Questions on a nanobody and the Phe69 face of a glutaredoxin-domain protein

Phe69 is an aromatic residue on a loop of the target, a glutaredoxin domain-containing protein from Bdelloidea, and a binder here has to deal with it. Just before it come Leu67 and Cys68, at the end of a helix; nearby lie the strand residues Phe79, Leu83 and Phe85, the polar loop residue Gln82, and a helix carrying the acidic Glu90. The site is thus largely greasy, with charge at its edges. Glutaredoxins are small proteins that handle thiol and disulfide chemistry.

Target sequence: MSGSTKNFVNNKVSARRIMVFGKSKDPDSHQVKQILEQYLLPKDSYEWIDIETRQDCKQMENYFRTLCFTDRRQTPYIFIDQLYFGSLFELNLSHKDGSLKNVLLK

The binder is a nanobody, a single antibody domain that reaches its target mainly through three loops, CDR1, CDR2 and CDR3. Residues are numbered sequentially along each chain, so the binder's numbers do not follow an antibody scheme.

Starting binder sequence: QVQLVESGGGLVQSGDSLRLSCTASGRIFSLSLMGWYRQAPGKRRELVADITFVGLTNYADSVKGRFTISRDNTKDTVYLQMNSLKPEDTAVYYCNAKVSVLGDDYWGKGTQVTVSS

In silico complex, binder last:
């Protein structure tokens, strides 16, 4: 795993409270973006990065696998407070049960 | 400082059940990955089970179907229900919390579980 790829991911995850790595052509990534936009998050606390066309996309996804505590290996990868929160399923579950507001807007 | 306090260990017979609890203090619990590791004499510490904030669980193959991890986010507590205990389950059980993918884990002091044949 490239040191520059690891450093890039670590720096982004530490710099934003809510950090999403997605692919703009991926329907799940699009849906996560739409869900998060409903919460009107502060610009300095939320970032969405498209990894699809990056040269290190595969290396980055391999690194996400080492950070992921489940067997999910698909975009989007959602990190909140420097923890892997999940992907579309987890975000949507929390959104529908009302708990996501408390997570995002603490 | 974050502290993890385990309870519920003890001496039981083969086939018995035990329930371990781990309560977190401080600000770590809300989004942390929490879990249980164990270390038997002469063996390396191994993951037993962990659980995400949203309730997704992961189990070691050796405990699947017998152990159940759960969490109560309102009490900052994670539980390990251990059924059908075997002598091979004898170990010190440690509570673990990962509060950042970029930092070190937090560990409890451990609780002994001893299963007699």

Every structure and every effect on binding described here is computed; none is measured. Each question concerns one substitution in the binder, made in the best design so far.

What does Leu33 to Ala, in CDR1, do to the starting binder? Predicted binding is unchanged, and the starting binder remains the best design so far. Leu33 packs against the target's Phe69, while Ala33 makes no steady contact. Elsewhere, Val101 of the binder gains Phe79 and Ser100 loses its packing on Gln82. Perhaps the gain offsets the losses, but the contacts do not settle it.

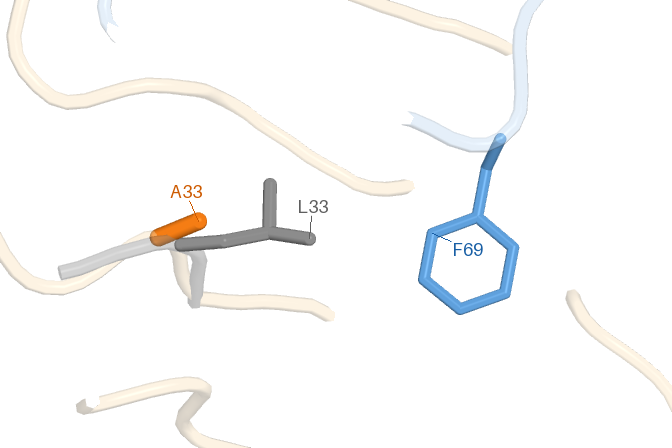
Close-up of Leu33 to Ala, with the old side chain in gray, the new one in orange and the target's Phe69 in blue. Each close-up shows one of several predicted models, with close polar atoms joined by dashes; the text goes by what most predictions agree on, which may be fewer bonds.

What follows from Val101 to Ile, in the middle of CDR3? This design leaves predicted binding unchanged, so it is not carried forward. Val101 packs on the target's Leu67, Gln82 and Leu83, and its backbone pairs with that of Gln82. Ile101 keeps all of this and adds Val13 and Phe79. The side chain is only slightly larger and just as greasy, which may be why so little changes.

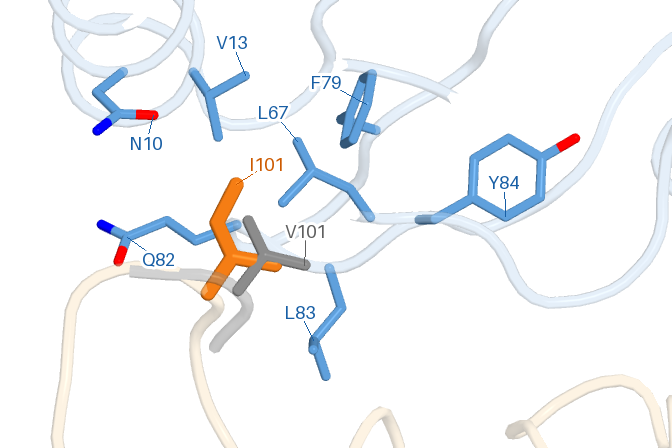
Close-up of Val101 to Ile, with the target's Asn10, Val13, Leu67, Phe79, Gln82, Leu83 and Tyr84.

How does the binder respond to Leu56 to Gly, in CDR2? Predicted binding is greatly improved, and this becomes the best design so far. Leu56 rests on the target's Glu90; Gly56 only grazes Arg73, Phe89 and Glu90. The modelled binder also shifts: Leu31 exchanges Asp81 for Phe85, Leu33 moves onto Cys68, Asp50 forms a salt bridge with Arg73, and Ser100 loses its packing on Gln82. A likely reason is that a bulky greasy side chain is a poor partner for a charged glutamate, and removing it lets the binder settle differently.

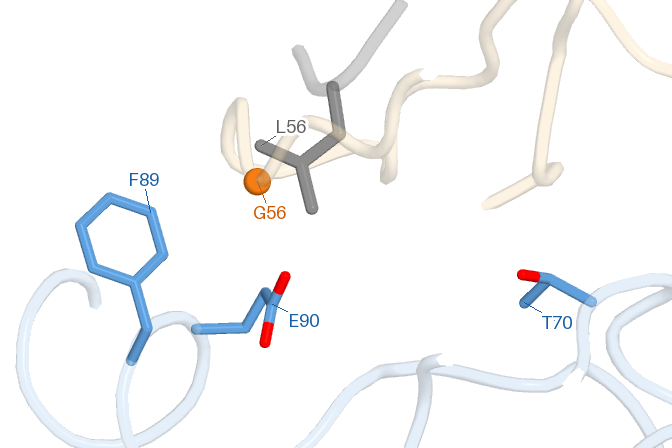
Close-up of Leu56 to Gly, with the target's Thr70, Phe89 and Glu90.

With Gly56 in place, what does Ser100 to Gly, in CDR3, bring? Predicted binding is reduced, and the substitution is dropped. Ser100 hydrogen-bonds to the target's Gln82, whereas Gly100 merely skims Gln82 and Leu83. Next door, Val101 trades Leu83 for Val13. Glycine has no side chain to replace the lost hydrogen bond, which probably accounts for at least part of the drop.

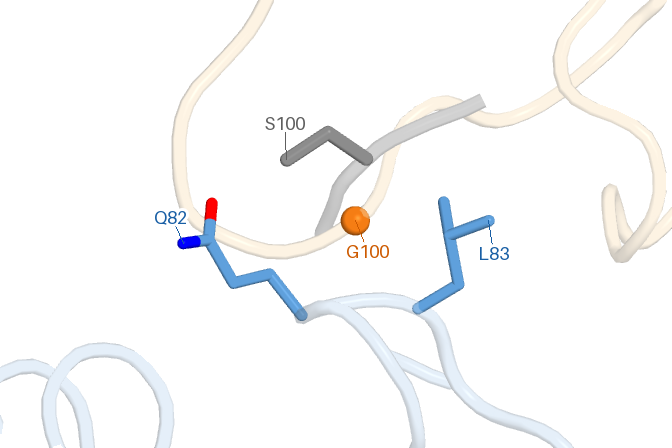
Close-up of Ser100 to Gly, with the target's Gln82 and Leu83.

What is the effect of Ser32 to Pro, in CDR1? It is a large one: predicted binding is greatly reduced, and the best design so far stands. Ser32 makes only a marginal contact with the target's Leu83, so little is lost there directly. With Pro32, however, the model no longer places the binder reliably. Proline's ring stiffens the backbone, and the loop may be unable to keep its shape.

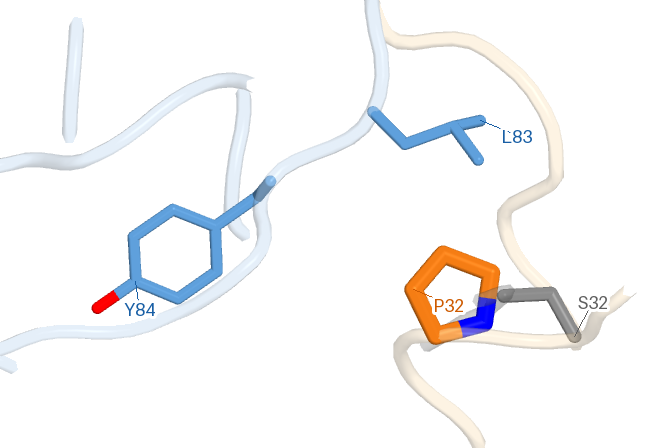
Close-up of Ser32 to Pro, with the target's Leu83 and Tyr84.

And Ser32 to Trp, at the same CDR1 position? Predicted binding is reduced, and serine stays. The slight contact between Ser32 and the target's Leu83 disappears, and Trp32, for all its surface, finds no lasting partner on the target. Its bulk is probably hard to accommodate here.

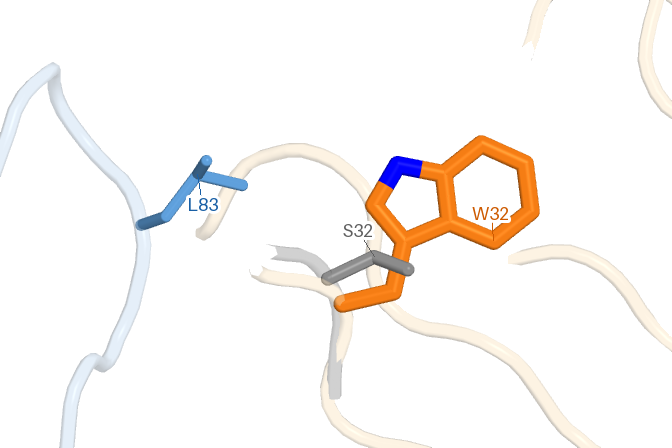
Close-up of Ser32 to Trp, with the target's Leu83.

What happens when CDR3 carries Val101 to Tyr? Predicted binding is greatly reduced, so Val101 is kept. In the best design so far, Val101 packs on the target's Leu67, Phe79, Gln82, Leu83 and Tyr84, with backbone pairing to Gln82. Tyr101 keeps that pairing, packs on Asn10, Val13, Leu67 and Gln82, and gains hydrogen bonds to Ser14 and to the backbone of Asn10. But it gives up Phe79, Leu83 and Tyr84, while Ser100 loses its hydrogen bond to Gln82 and Leu102 its packing there. The larger, more polar side chain seems to suit this greasy spot poorly, even with new hydrogen bonds.

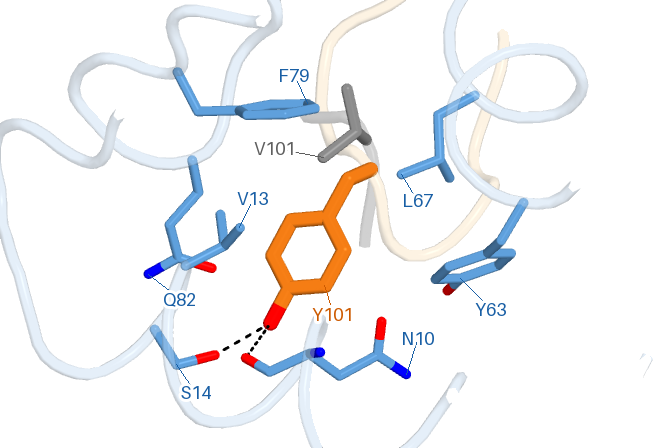
Close-up of Val101 to Tyr, with the target's Asn10, Val13, Ser14, Tyr63, Leu67, Phe79 and Gln82.

Does Val101 to Ile, now made alongside Gly56, alter the result? Predicted binding is unchanged, and valine is retained. Ile101 holds on to the target's Leu67 and Phe79 and to the backbone pairing with Gln82. It gains Val13 but no longer packs on Gln82, Leu83 or Tyr84. One greasy side chain of similar size stands in for another, so a near-even exchange is plausible.

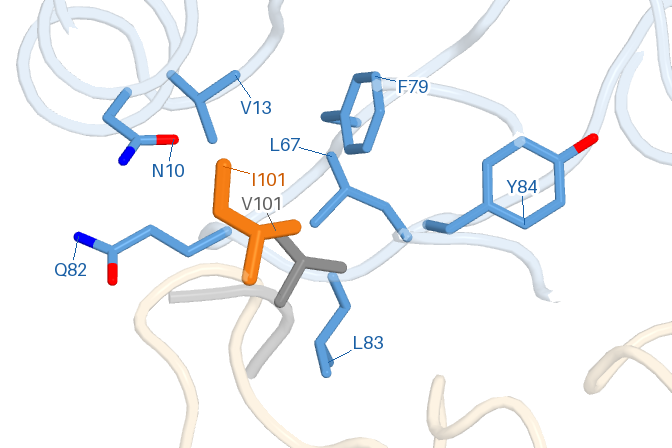
Close-up of Val101 to Ile in the design carrying Gly56, with the target's Asn10, Val13, Leu67, Phe79, Gln82, Leu83 and Tyr84.

What comes of Leu33 to Arg, in CDR1? Predicted binding is greatly reduced, and the best design so far keeps Leu33. That leucine packs on the target's Cys68. Once Arg33 replaces it, the modelling yields no arrangement of the two proteins that can be trusted. A long, charged side chain is probably a poor substitute for a compact greasy one here.

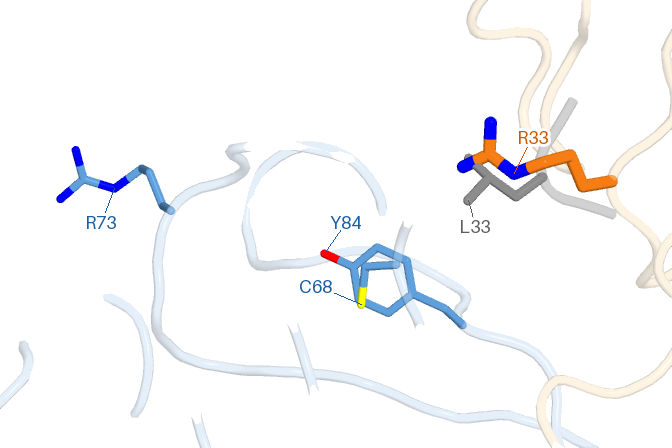
Close-up of Leu33 to Arg, with the target's Cys68, Arg73 and Tyr84.

What does the small step from Ser32 to Thr, in CDR1, do? It leaves predicted binding unchanged, and the design is not adopted. Thr32 grazes the target's Leu83 just as Ser32 does. Threonine is still small and polar, which fits the lack of any effect.

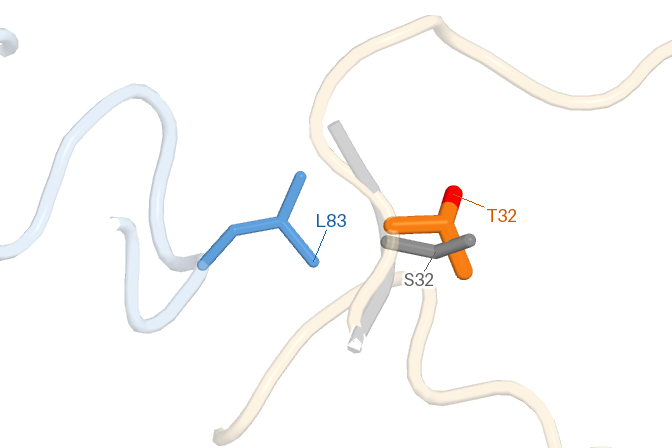
Close-up of Ser32 to Thr, with the target's Leu83.

What about Ser32 to Ile, again in CDR1? Here predicted binding is reduced, and Ser32 remains. Ile32 has no steady contact with the target, not even the faint one to Leu83. Asn96 of the binder gains packing on Phe69, but Leu31 loses Val103. Ile32 is greasy yet finds no greasy partner, a plausible reason for the drop.

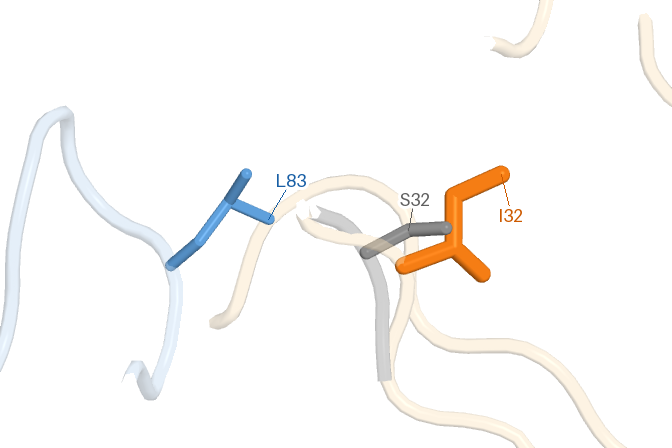
Close-up of Ser32 to Ile, with the target's Leu83.

How does Thr52 to Glu, in CDR2, fare? Predicted binding is greatly reduced, leaving the best design so far in place. Thr52 both hydrogen-bonds to and packs on the target's Glu90. With Glu52 the model offers no dependable position for the binder. The likely trouble is like charge: the substitution sets one acid against another.

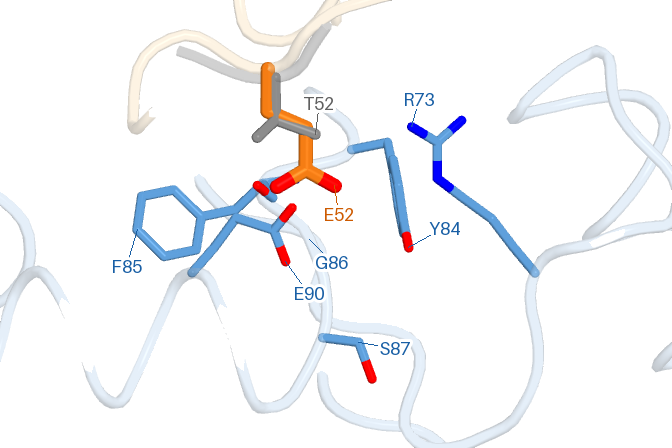
Close-up of Thr52 to Glu, the variant laid onto the earlier design's pose, with the target's Arg73, Tyr84, Phe85, Gly86, Ser87 and Glu90.

What changes with Asn58 to Gln, towards the end of CDR2? Predicted binding is unchanged, and asparagine is kept. Asn58 hydrogen-bonds to the target's Thr70 and packs on it; Gln58 leaves Thr70 and packs on Arg73 instead. The two side chains share the same polar group and differ by little in length, so the new contact may make up for the old.

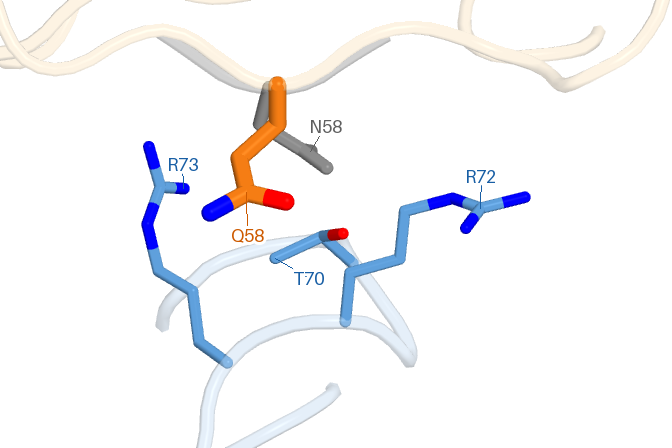
Close-up of Asn58 to Gln, with the target's Thr70, Arg72 and Arg73.

What does Gly56 to Asp do in CDR2? Predicted binding is greatly reduced, so glycine stays. Gly56 only brushes the target's Arg73, Phe89 and Glu90. Asp56 leaves the model without a convincing complex. Although Arg73 is close enough to attract an acid, repulsion from Glu90 may weigh more.

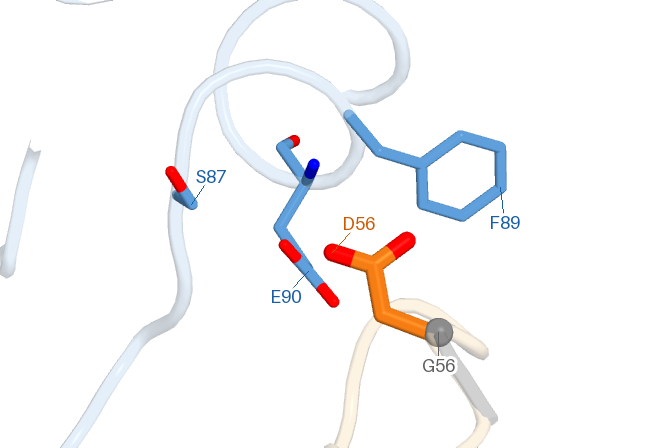
Close-up of Gly56 to Asp, the variant laid onto the earlier design's pose, with the target's Ser87, Phe89 and Glu90.

What is the consequence of Val101 to Pro, in CDR3? Predicted binding is greatly reduced, and Val101 is kept once more. Of the target residues that Val101 touches, Pro101 retains only Leu67; Phe79, Gln82, Leu83 and Tyr84 are lost, along with the backbone pairing to Gln82. Ser100 loses its hydrogen bond to Gln82, Leu102 its packing there, and Leu31 its contact with Val103. Proline's backbone has less to offer for hydrogen bonding, which probably explains the broken pairing.

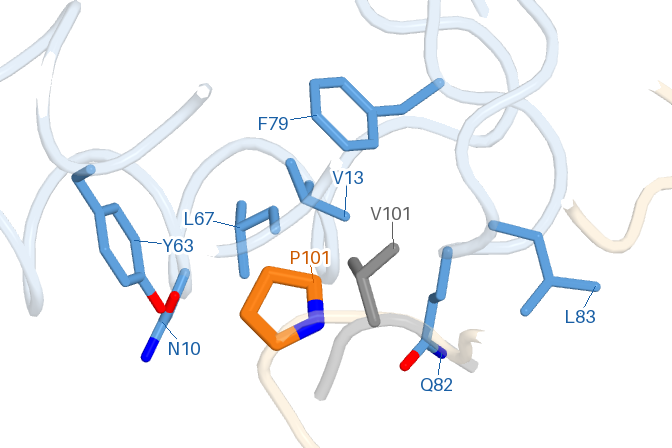
Close-up of Val101 to Pro, with the target's Asn10, Val13, Tyr63, Leu67, Phe79, Gln82 and Leu83.

What does Leu33 to Ala, in CDR1, do now that Gly56 is present? Predicted binding is improved, and this becomes the best design so far. Leu33 packs on the target's Cys68, while Ala33 packs on Phe69. Leu47, a framework residue, gains Phe69 and Asp71, and Asp50 also reaches Phe69. In return, Asp50 loses its salt bridge with Arg73, and Leu31 loses Phe85 and Val103. The smaller side chain may make room for its neighbours to gather around Phe69.

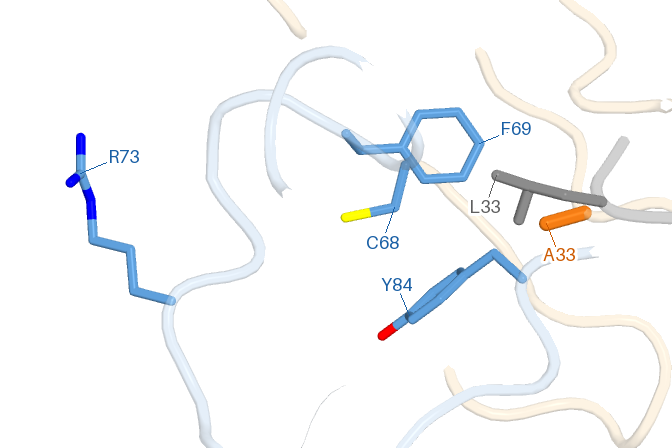
Close-up of Leu33 to Ala in the design carrying Gly56, with the target's Cys68, Phe69, Arg73 and Tyr84.

What is the result of Asn96 to Leu, at the start of CDR3? Predicted binding is improved, and the substitution is carried forward. Asn96 hardly meets the target's Phe69, whereas Leu96 packs firmly on it. Val101 meanwhile exchanges Val13 for Leu83. A greasy side chain suits an aromatic ring better than a polar one does, which is the likely reason.

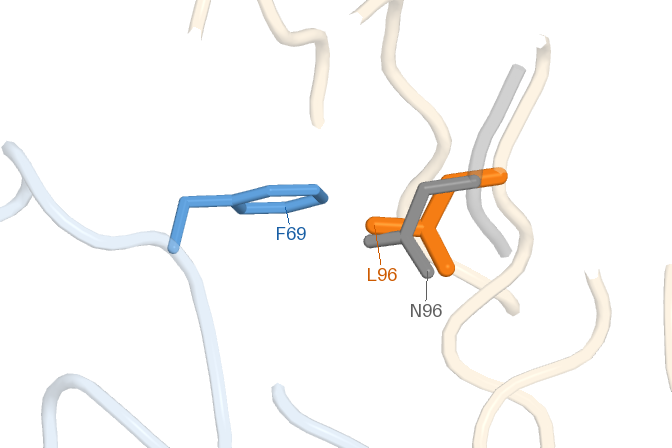
Close-up of Asn96 to Leu, with the target's Phe69.

Which design is best overall? It is this last one, which joins Leu56 to Gly, Leu33 to Ala and Asn96 to Leu. Its predicted binding is greatly improved over the starting binder, and its modelled interface is confident.

Final binder sequence: QVQLVESGGGLVQSGDSLRLSCTASGRIFSLSAMGWYRQAPGKRRELVADITFVGGTNYADSVKGRFTISRDNTKDTVYLQMNSLKPEDTAVYYCLAKVSVLGDDYWGKGTQVTVSS

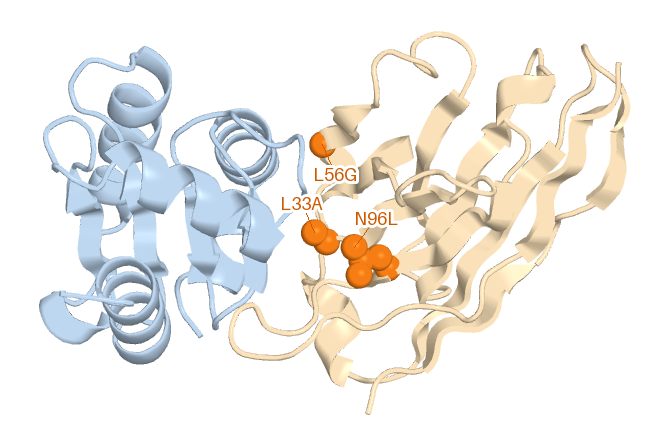
The whole final complex, with the target in pale blue, the binder in pale orange and the side chains that differ from the start as orange spheres.

What, then, does this target want from a binder? The predictions favor a greasy cluster around Phe69. In the final model, Ala33, Leu96 and Lys98 of the binder all pack there, as does Asp50, which also forms a salt bridge with Arg72. Position 96 favors leucine over asparagine. Position 33 favors a small side chain, but only with Gly56 present; in the starting binder, alanine makes no difference, and arginine does badly in the one setting tried.

Position 101 needs a medium-sized, greasy side chain that also allows backbone pairing with Gln82. Valine and isoleucine serve equally well, while tyrosine and proline do not. Beside it, Ser100 is preferred to glycine, though its hydrogen bond to Gln82 is not among the final model's main contacts.

Near Glu90, the predictions favor avoiding extra bulk or negative charge. Glycine at position 56 does better than leucine or aspartate, and in the final model its backbone hydrogen-bonds to Arg72. Thr52 hydrogen-bonds to Glu90, and glutamate is a poor replacement. Position 58 accepts either asparagine or glutamine. Position 32 is best left small and polar: serine and threonine are equivalent, isoleucine and tryptophan are worse, and proline is worse still.

Leu31, Leu47, Asp50, Val54, Lys98 and Leu102 also touch the target in the final model, but no substitution tests them, so their importance remains open.